# Reading a nanobody interface, mutation by mutation

The starting design is a 126-residue nanobody (VHH) modelled against a mostly loop-built surface of an Actinomycetota protein, the methylated-DNA-[protein]-cysteine S-methyltransferase DNA binding domain-containing protein. All structures and binding outcomes here are computed, and none is measured.

Target sequence: MAAGTSFGEAIETVVARLPVGTVATYGEVAAEAGRPGAARAVGRVLRTTSRPLPWWRVVTSAGRLVPGLEVEHARRLTAEGVVVVGDHVAGLRTRRVARER

Starting nanobody: QVQLVESGGGLVQAGGSLRLSCAASGRTDNLFLLGWYRQAPGKQRELVAAIVGGDEIVYGDFVKGRFTISRGNAKNTVYLQMNSLSVEDTAVYYCAAQYAAKSTLTEVTTRRPFYWGQGTQVTVSS

Predicted structure:
Amino acid sequence: MAAGTSFGEAIETVVARLPVGTVATYGEVAAEAGRPGAARAVGRVLRTTSRPLPWWRVVTSAGRLVPGLEVEHARRLTAEGVVVVGDHVAGLRTRRVARER
Amino acid sequence: QVQLVESGGGLVQAGGSLRLSCAASGRTDNLFLLGWYRQAPGKQRELVAAIVGGDEIVYGDFVKGRFTISRGNAKNTVYLQMNSLSVEDTAVYYCAAQYAAKSTLTEVTTRRPFYWGQGTQVTVSS
Repeated sequence: MAAGTSFGEAIETVVARLPVGTVATYGEVAAEAGRPGAARAVGRVLRTTSRPLPWWRVVTSAGRLVPGLEVEHARRLTAEGVVVVGDHVAGLRTRRVARER
Repeated sequence: QVQLVESGGGLVQAGGSLRLSCAASGRTDNLFLLGWYRQAPGKQRELVAAIVGGDEIVYGDFVKGRFTISRGNAKNTVYLQMNSLSVEDTAVYYCAAQYAAKSTLTEVTTRRPFYWGQGTQVTVSS
């Protein structure tokens, strides 16, 4: 861990650098911020932060959007070219199909 | 990189059908998305249909069951069967692809660009 940087600040830094048109999972953000397995903390930081972060670029491992905000979440992602179906980002739930050949 | 070649466009009367084909060649392993977008004059490019993440099929809201995307057998070919066509379907139809990322960290921090074909014109006459 870097001196003077909290885990919450590390989460904010990781999320702030997500490029337009990409998505990350809460678990991926947690791991990149230095604490694999701390996905719930990512959600808490994004709900409580005062920084204008691109929170819509973070979804669950199945691609699910933020409960209660699905319409706005989908609108933001779709504007960036991310394919959204109902309440989830497409292609994340089925990406293990390649193992079946 | 992947190369995408569309075919099957043309002029069709309203109510009619067309089948579009897209052949993917070059680097075709590890595709995350393969499908179709369209662009009418003065409008932004919009999703028509795609196969995403290996086998999740997605359609644009305007499709309303009229179009069907399917994959060719062992080849990286996708088809778009377009039925019950109307004048509002007049557009250039583009085949589109994106690669899958190889690592979680790379996926988080790397933009996945779209690759496009040259487009095929579909014109629906009234």

Numbering runs sequentially along each chain, without an antibody scheme, and residues belong to the nanobody unless labelled as the target's.

In CDR1, F32 rests on target G91. In CDR2, V52 covers target A90 and G91, V58 meets target V83 and V85, and G53 and E56 supply hydrogen bonds. CDR3 places L105 against target E32 and V108 against target L18. Each design is built from and compared with the baseline, the best design so far.

## Design 1

G53->Q + E56->I is predicted to bind far worse. In the baseline, the G53 backbone hydrogen-bonds to target T94, while E56 hydrogen-bonds to the target's H88 and G91 backbone. Isoleucine has no polar side-chain atoms to replace glutamate's, which may contribute. The variant cannot be placed reliably, however, and neither mutation can be blamed alone.

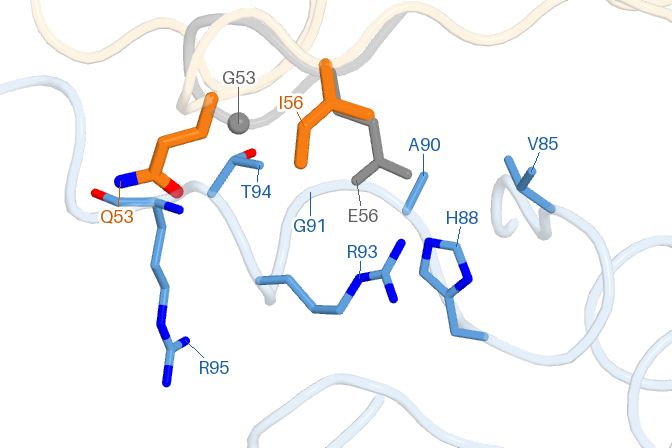
E56->I and G53->Q overlaid on the baseline pose near target H88, G91 and T94, with old side chains gray, new ones orange and target residues blue. Dashes in these pictures mark polar contacts in a single prediction; only those that persist from model to model count as bonds in the text.

## Design 2

F32->I + G53->S + F114->L ranks far lower. It removes the ring resting on target G91 and another grazing target G81, and alters the residue bonded to target T94. Smaller aliphatic side chains may cover exposed glycines less well than flat rings, though no dependable pose confirms this.

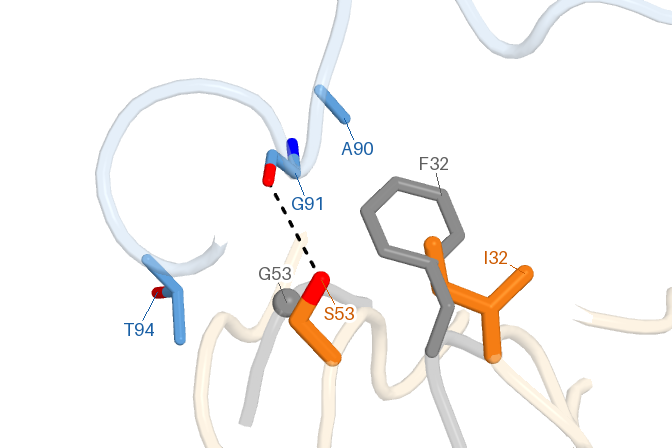
G53->S and F32->I beside target A90, G91 and T94.

## Design 3

V52->S + D55->Y + L105->K gives a large predicted loss. Before mutation, V52 lies against target A90 and G91, D55 skims target T94, and L105 leans on target E32. Making two hydrophobic contact residues polar could cost packing. Lysine might in principle pair with the glutamate, but the new contacts are uncertain.

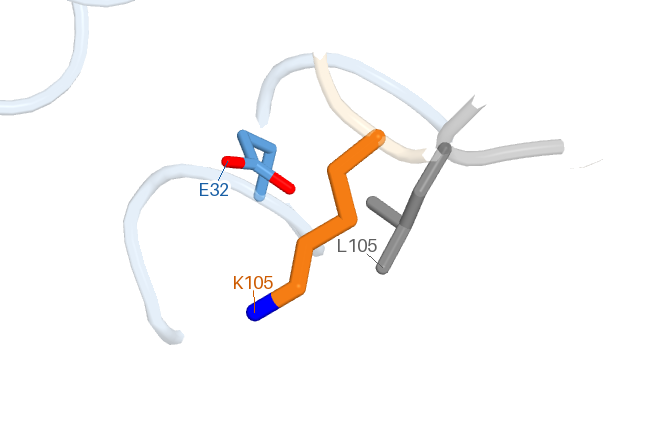
L105->K overlaid on the baseline pose beside target E32.

## Design 4

F32->Y + G53->T is a poorer predicted binder. It adds a hydroxyl to the ring on target G91 and a branched side chain near target T94. Either might crowd this target loop, and without a trustworthy pose their effects remain unresolved.

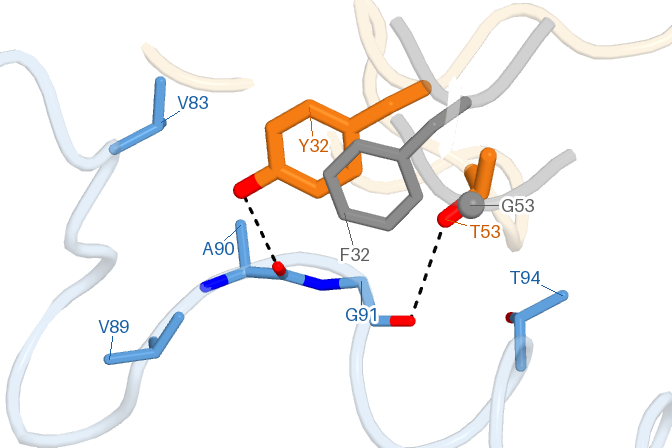
F32->Y and G53->T near target A90, G91 and T94.

## Design 5

With L33->G + G53->A, predicted affinity decreases sharply. L33 only brushes target V83, and alanine retains the backbone groups available for bonding to target T94. The old contacts therefore explain little, and the new ones are unclear. Glycine at 33 may loosen the base of CDR1.

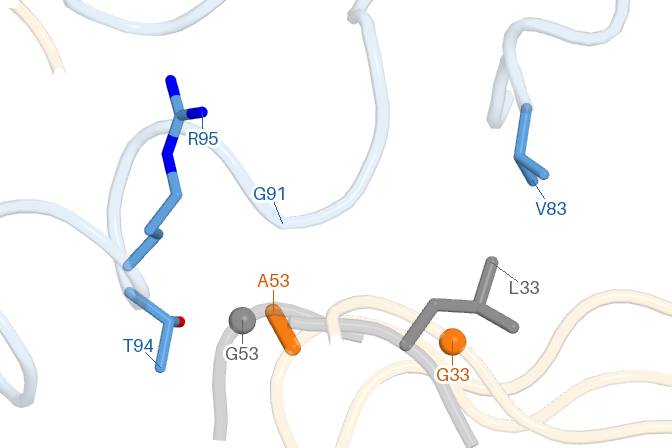
G53->A and L33->G with target V83, G91 and T94.

## Design 6

D55->L + T104->E + L105->R ranks lower. D55 and T104 make glancing contact with target T94 and E28, respectively, while L105 rests on target E32. A new glutamate could be repelled by this acidic patch, although arginine could offset that. The modelled placement is too uncertain to tell.

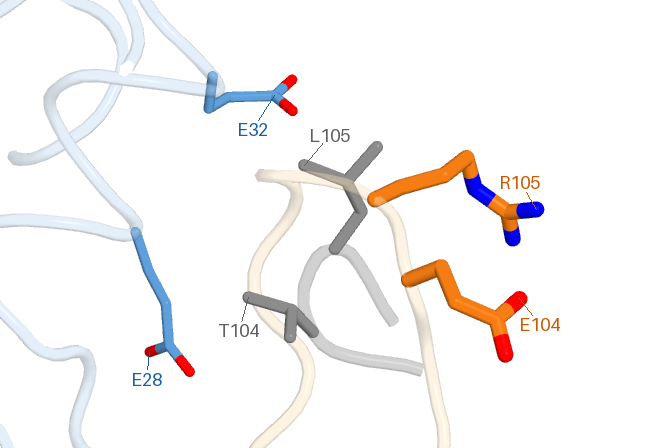
L105->R and T104->E overlaid on the baseline pose near target E28 and E32.

## Design 7

D55->L + V58->L + T109->Y is predicted to bind much worse. Of the original residues, only V58 is well packed, against target V83 and V85. D55 just reaches target T94, and T109 target R17 and P19. Added bulk may disturb the fit, but no reliable pose emerges. The starting design remains the baseline.

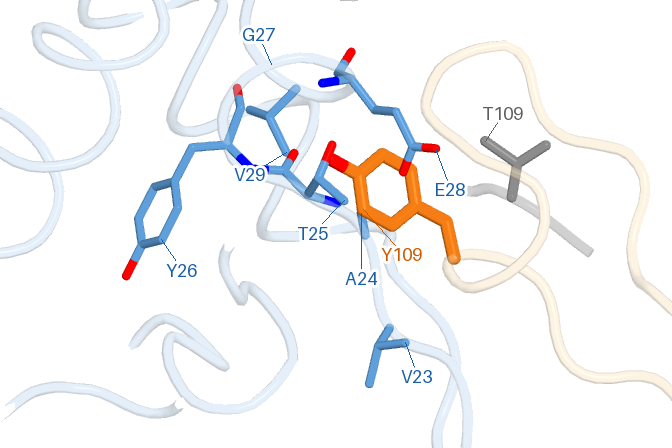
T109->Y overlaid on the baseline pose near target V23, A24 and E28.

## Design 8

T106->S + R111->F brings a large predicted gain and becomes the baseline. R111 only skirts target P19, V20 and T22, whereas F111 settles against target V23 and V82 and forms a backbone-to-backbone hydrogen bond with target G21. An aromatic ring suits these nonpolar valines. Position 106 has no persistent contact before or after, so F111 is the likelier cause, though it is not tested alone.

The nanobody also shifts. L33 now packs against target V83, Q98 bonds to the backbone of target G81, and K102 pairs backbones with target A98. Meanwhile V58 leaves target V83, and L105 leaves target E32.

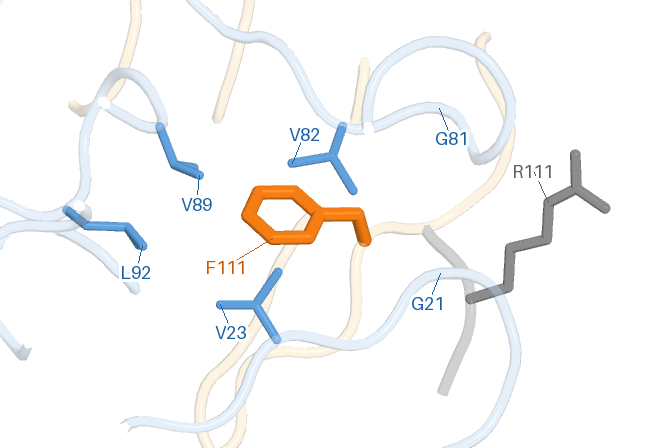
R111->F near target G21, V23 and V82, with the old nanobody overlaid on the new pose.

## Design 9

F32->Y ranks far below the new baseline. Phenylalanine contacts target G91 and V97. Tyrosine keeps the first contact and hydrogen-bonds to the backbone of target A90, but loses the second. K102 also loses its backbone bonds to target A98 and E100. Accommodating the hydroxyl appears to cost more than its new bond returns.

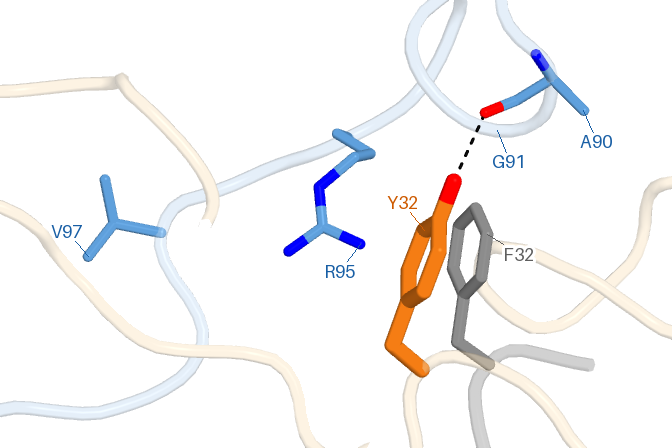
F32->Y among target A90, G91 and V97.

## Design 10

T110->V is predicted to bind better and is carried forward. Threonine lightly touches target G21 and T22, while valine packs properly against target T22. The swap replaces a hydroxyl with a methyl while preserving the branched shape, probably making close nonpolar contact easier.

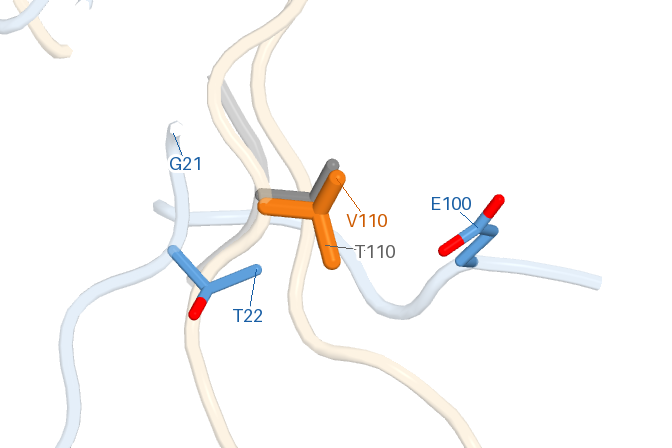
T110->V beside target G21 and T22.

## Design 11

V52->K is a far poorer predicted binder. Valine sits against target A90 and G91, small residues with no negative charge to balance a lysine. The variant has no convincing pose, plausibly because the long, charged side chain does not fit this compact contact.

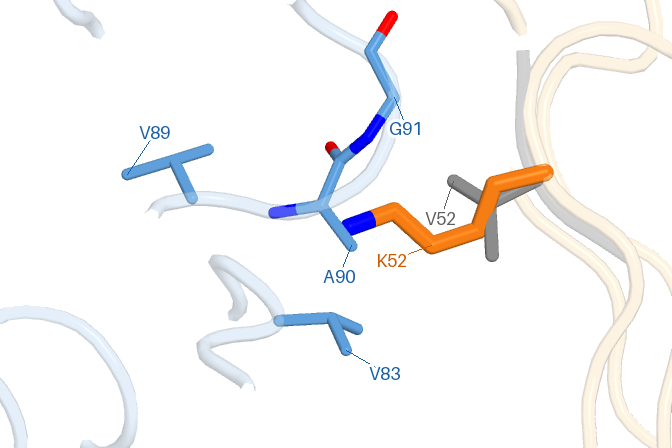
V52->K overlaid on the baseline pose near target A90 and G91.

## Design 12

D55->N + T109->D + V110->P produces a large predicted loss. In the baseline, D55 grazes target T94, T109 pairs backbones with target V23, and V110 rests on target T22. Proline may distort this paired stretch, and aspartate may bring charge into nonpolar surroundings. Both ideas are tentative, since the variant's position is unresolved.

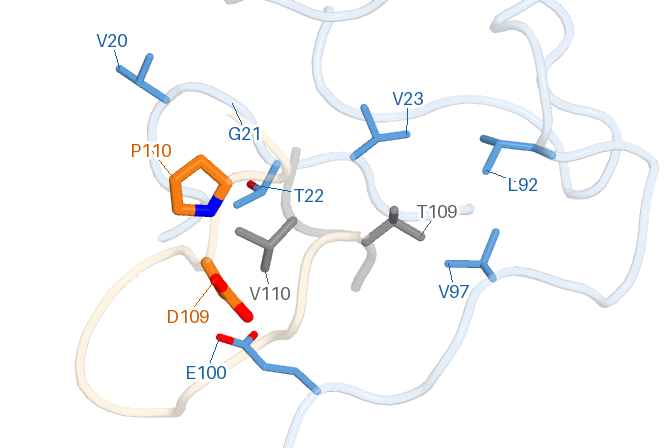
T109->D and V110->P overlaid on the baseline pose near target T22, V23 and V97.

## Design 13

Predicted affinity decreases with G54->E + V108->I. Neither residue at 54 holds a lasting target contact. V108 sits on target A24, whereas the larger isoleucine meets target L18 and T22 instead. That altered packing may be less favorable, but a cost from the glutamate cannot be excluded.

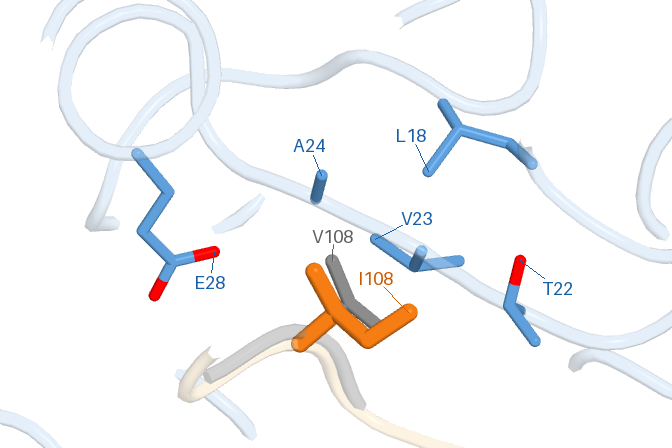
V108->I with target L18, T22 and A24.

## Design 14

G54->D ranks about level with the baseline and is not kept. Where glycine has no stable contact, aspartate touches target T94 and forms a salt bridge with target R96. The attraction may be cancelled by the cost of shedding water or of losing glycine's backbone freedom.

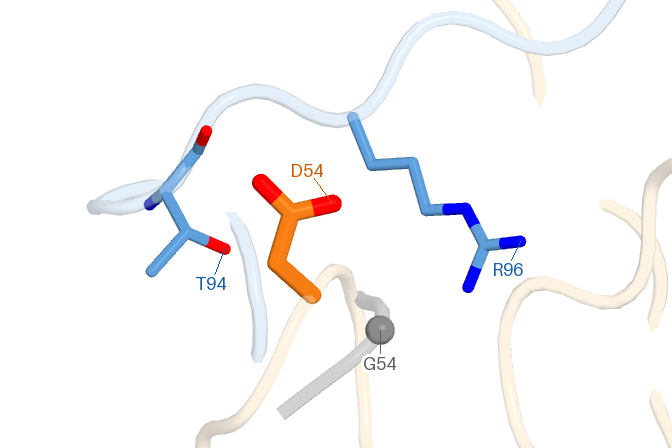
G54->D beside target T94 and R96.

## Design 15

With G53->A + T104->P + T109->V, predicted affinity increases, and all three mutations are kept. A53 turns a faint touch on target G91 into packing. V109 preserves the backbone bond to target V23 and adds nonpolar contact with target V97. P104 only brushes target R99 and E100, where threonine packed against the latter.

Elsewhere, S103 and S106 gain backbone hydrogen bonds to target R99, perhaps because proline reshapes the loop. There are costs: K102 loses a salt bridge to target E28 and approaches the like-charged target R99, V52 leaves target G91, and V110 leaves target T22. Credit belongs to the combination. G53->A also appears in design 5, so its companions or the earlier pose may explain that predicted loss.

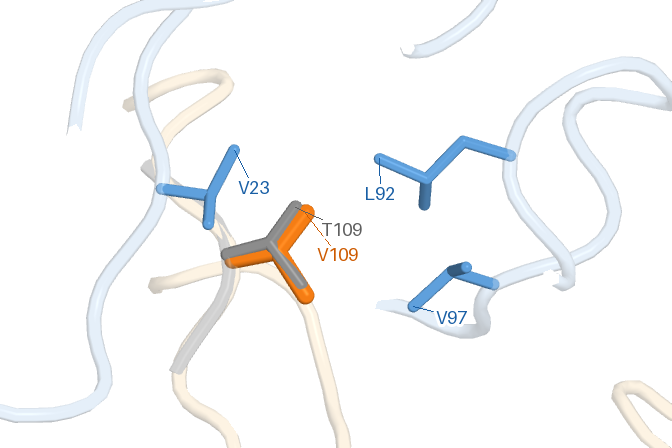
T109->V near target V23, L92 and V97.

## Design 16

F32->Q + L33->Q is predicted to bind far worse, leaving the baseline unchanged. F32 covers target G91 and V97, and L33 covers target V83. Flexible, polar glutamines are probably poor substitutes on these hydrophobic surfaces, although their contacts cannot be assigned with confidence.

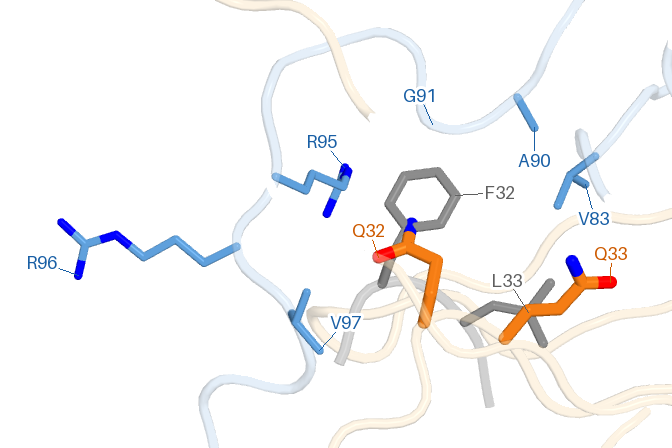
F32->Q and L33->Q near target V83, G91 and V97.

## What this target wants from a binder

Design 15 is the overall best, ranking far above the start with a confidently modelled interface. It carries G53->A + T104->P + T106->S + T109->V + T110->V + R111->F.

Final nanobody: QVQLVESGGGLVQAGGSLRLSCAASGRTDNLFLLGWYRQAPGKQRELVAAIVAGDEIVYGDFVKGRFTISRGNAKNTVYLQMNSLSVEDTAVYYCAAQYAAKSPLSEVVVFRPFYWGQGTQVTVSS

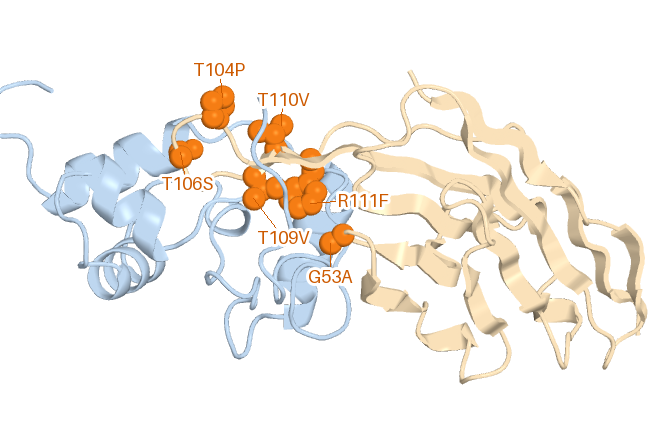
The final complex, with the target pale blue, the nanobody pale orange and side chains that differ from the start as orange spheres.

The predictions favor a hydrophobic CDR3 stretch along target G21 to A24: valines at 108, 109 and 110, then phenylalanine at 111 against target V23 and V82. Backbone hydrogen bonds from 109 and 111 align it. The polar part of CDR3 holds the target's tail, with K102 pairing backbones with target A98 and E100, and E107 and R112 forming salt bridges to target R99 and E100, respectively.

In CDR1 and CDR2, they favor phenylalanine at 32, leucine at 33 and compact nonpolar residues at 52, 53 and 58. E56 supplies hydrogen bonds to target H88 and G91, and D55 pairs with target R96. Several of these preferences rest on modelled contacts or combined mutations alone.

The predictions most clearly disfavor a ring hydroxyl at 32 and lysine at 52, and less certainly aspartate at 109 and proline at 110. Overall, they reward well-fitted nonpolar packing with intact backbone pairing more than an extra side-chain hydrogen bond or salt bridge.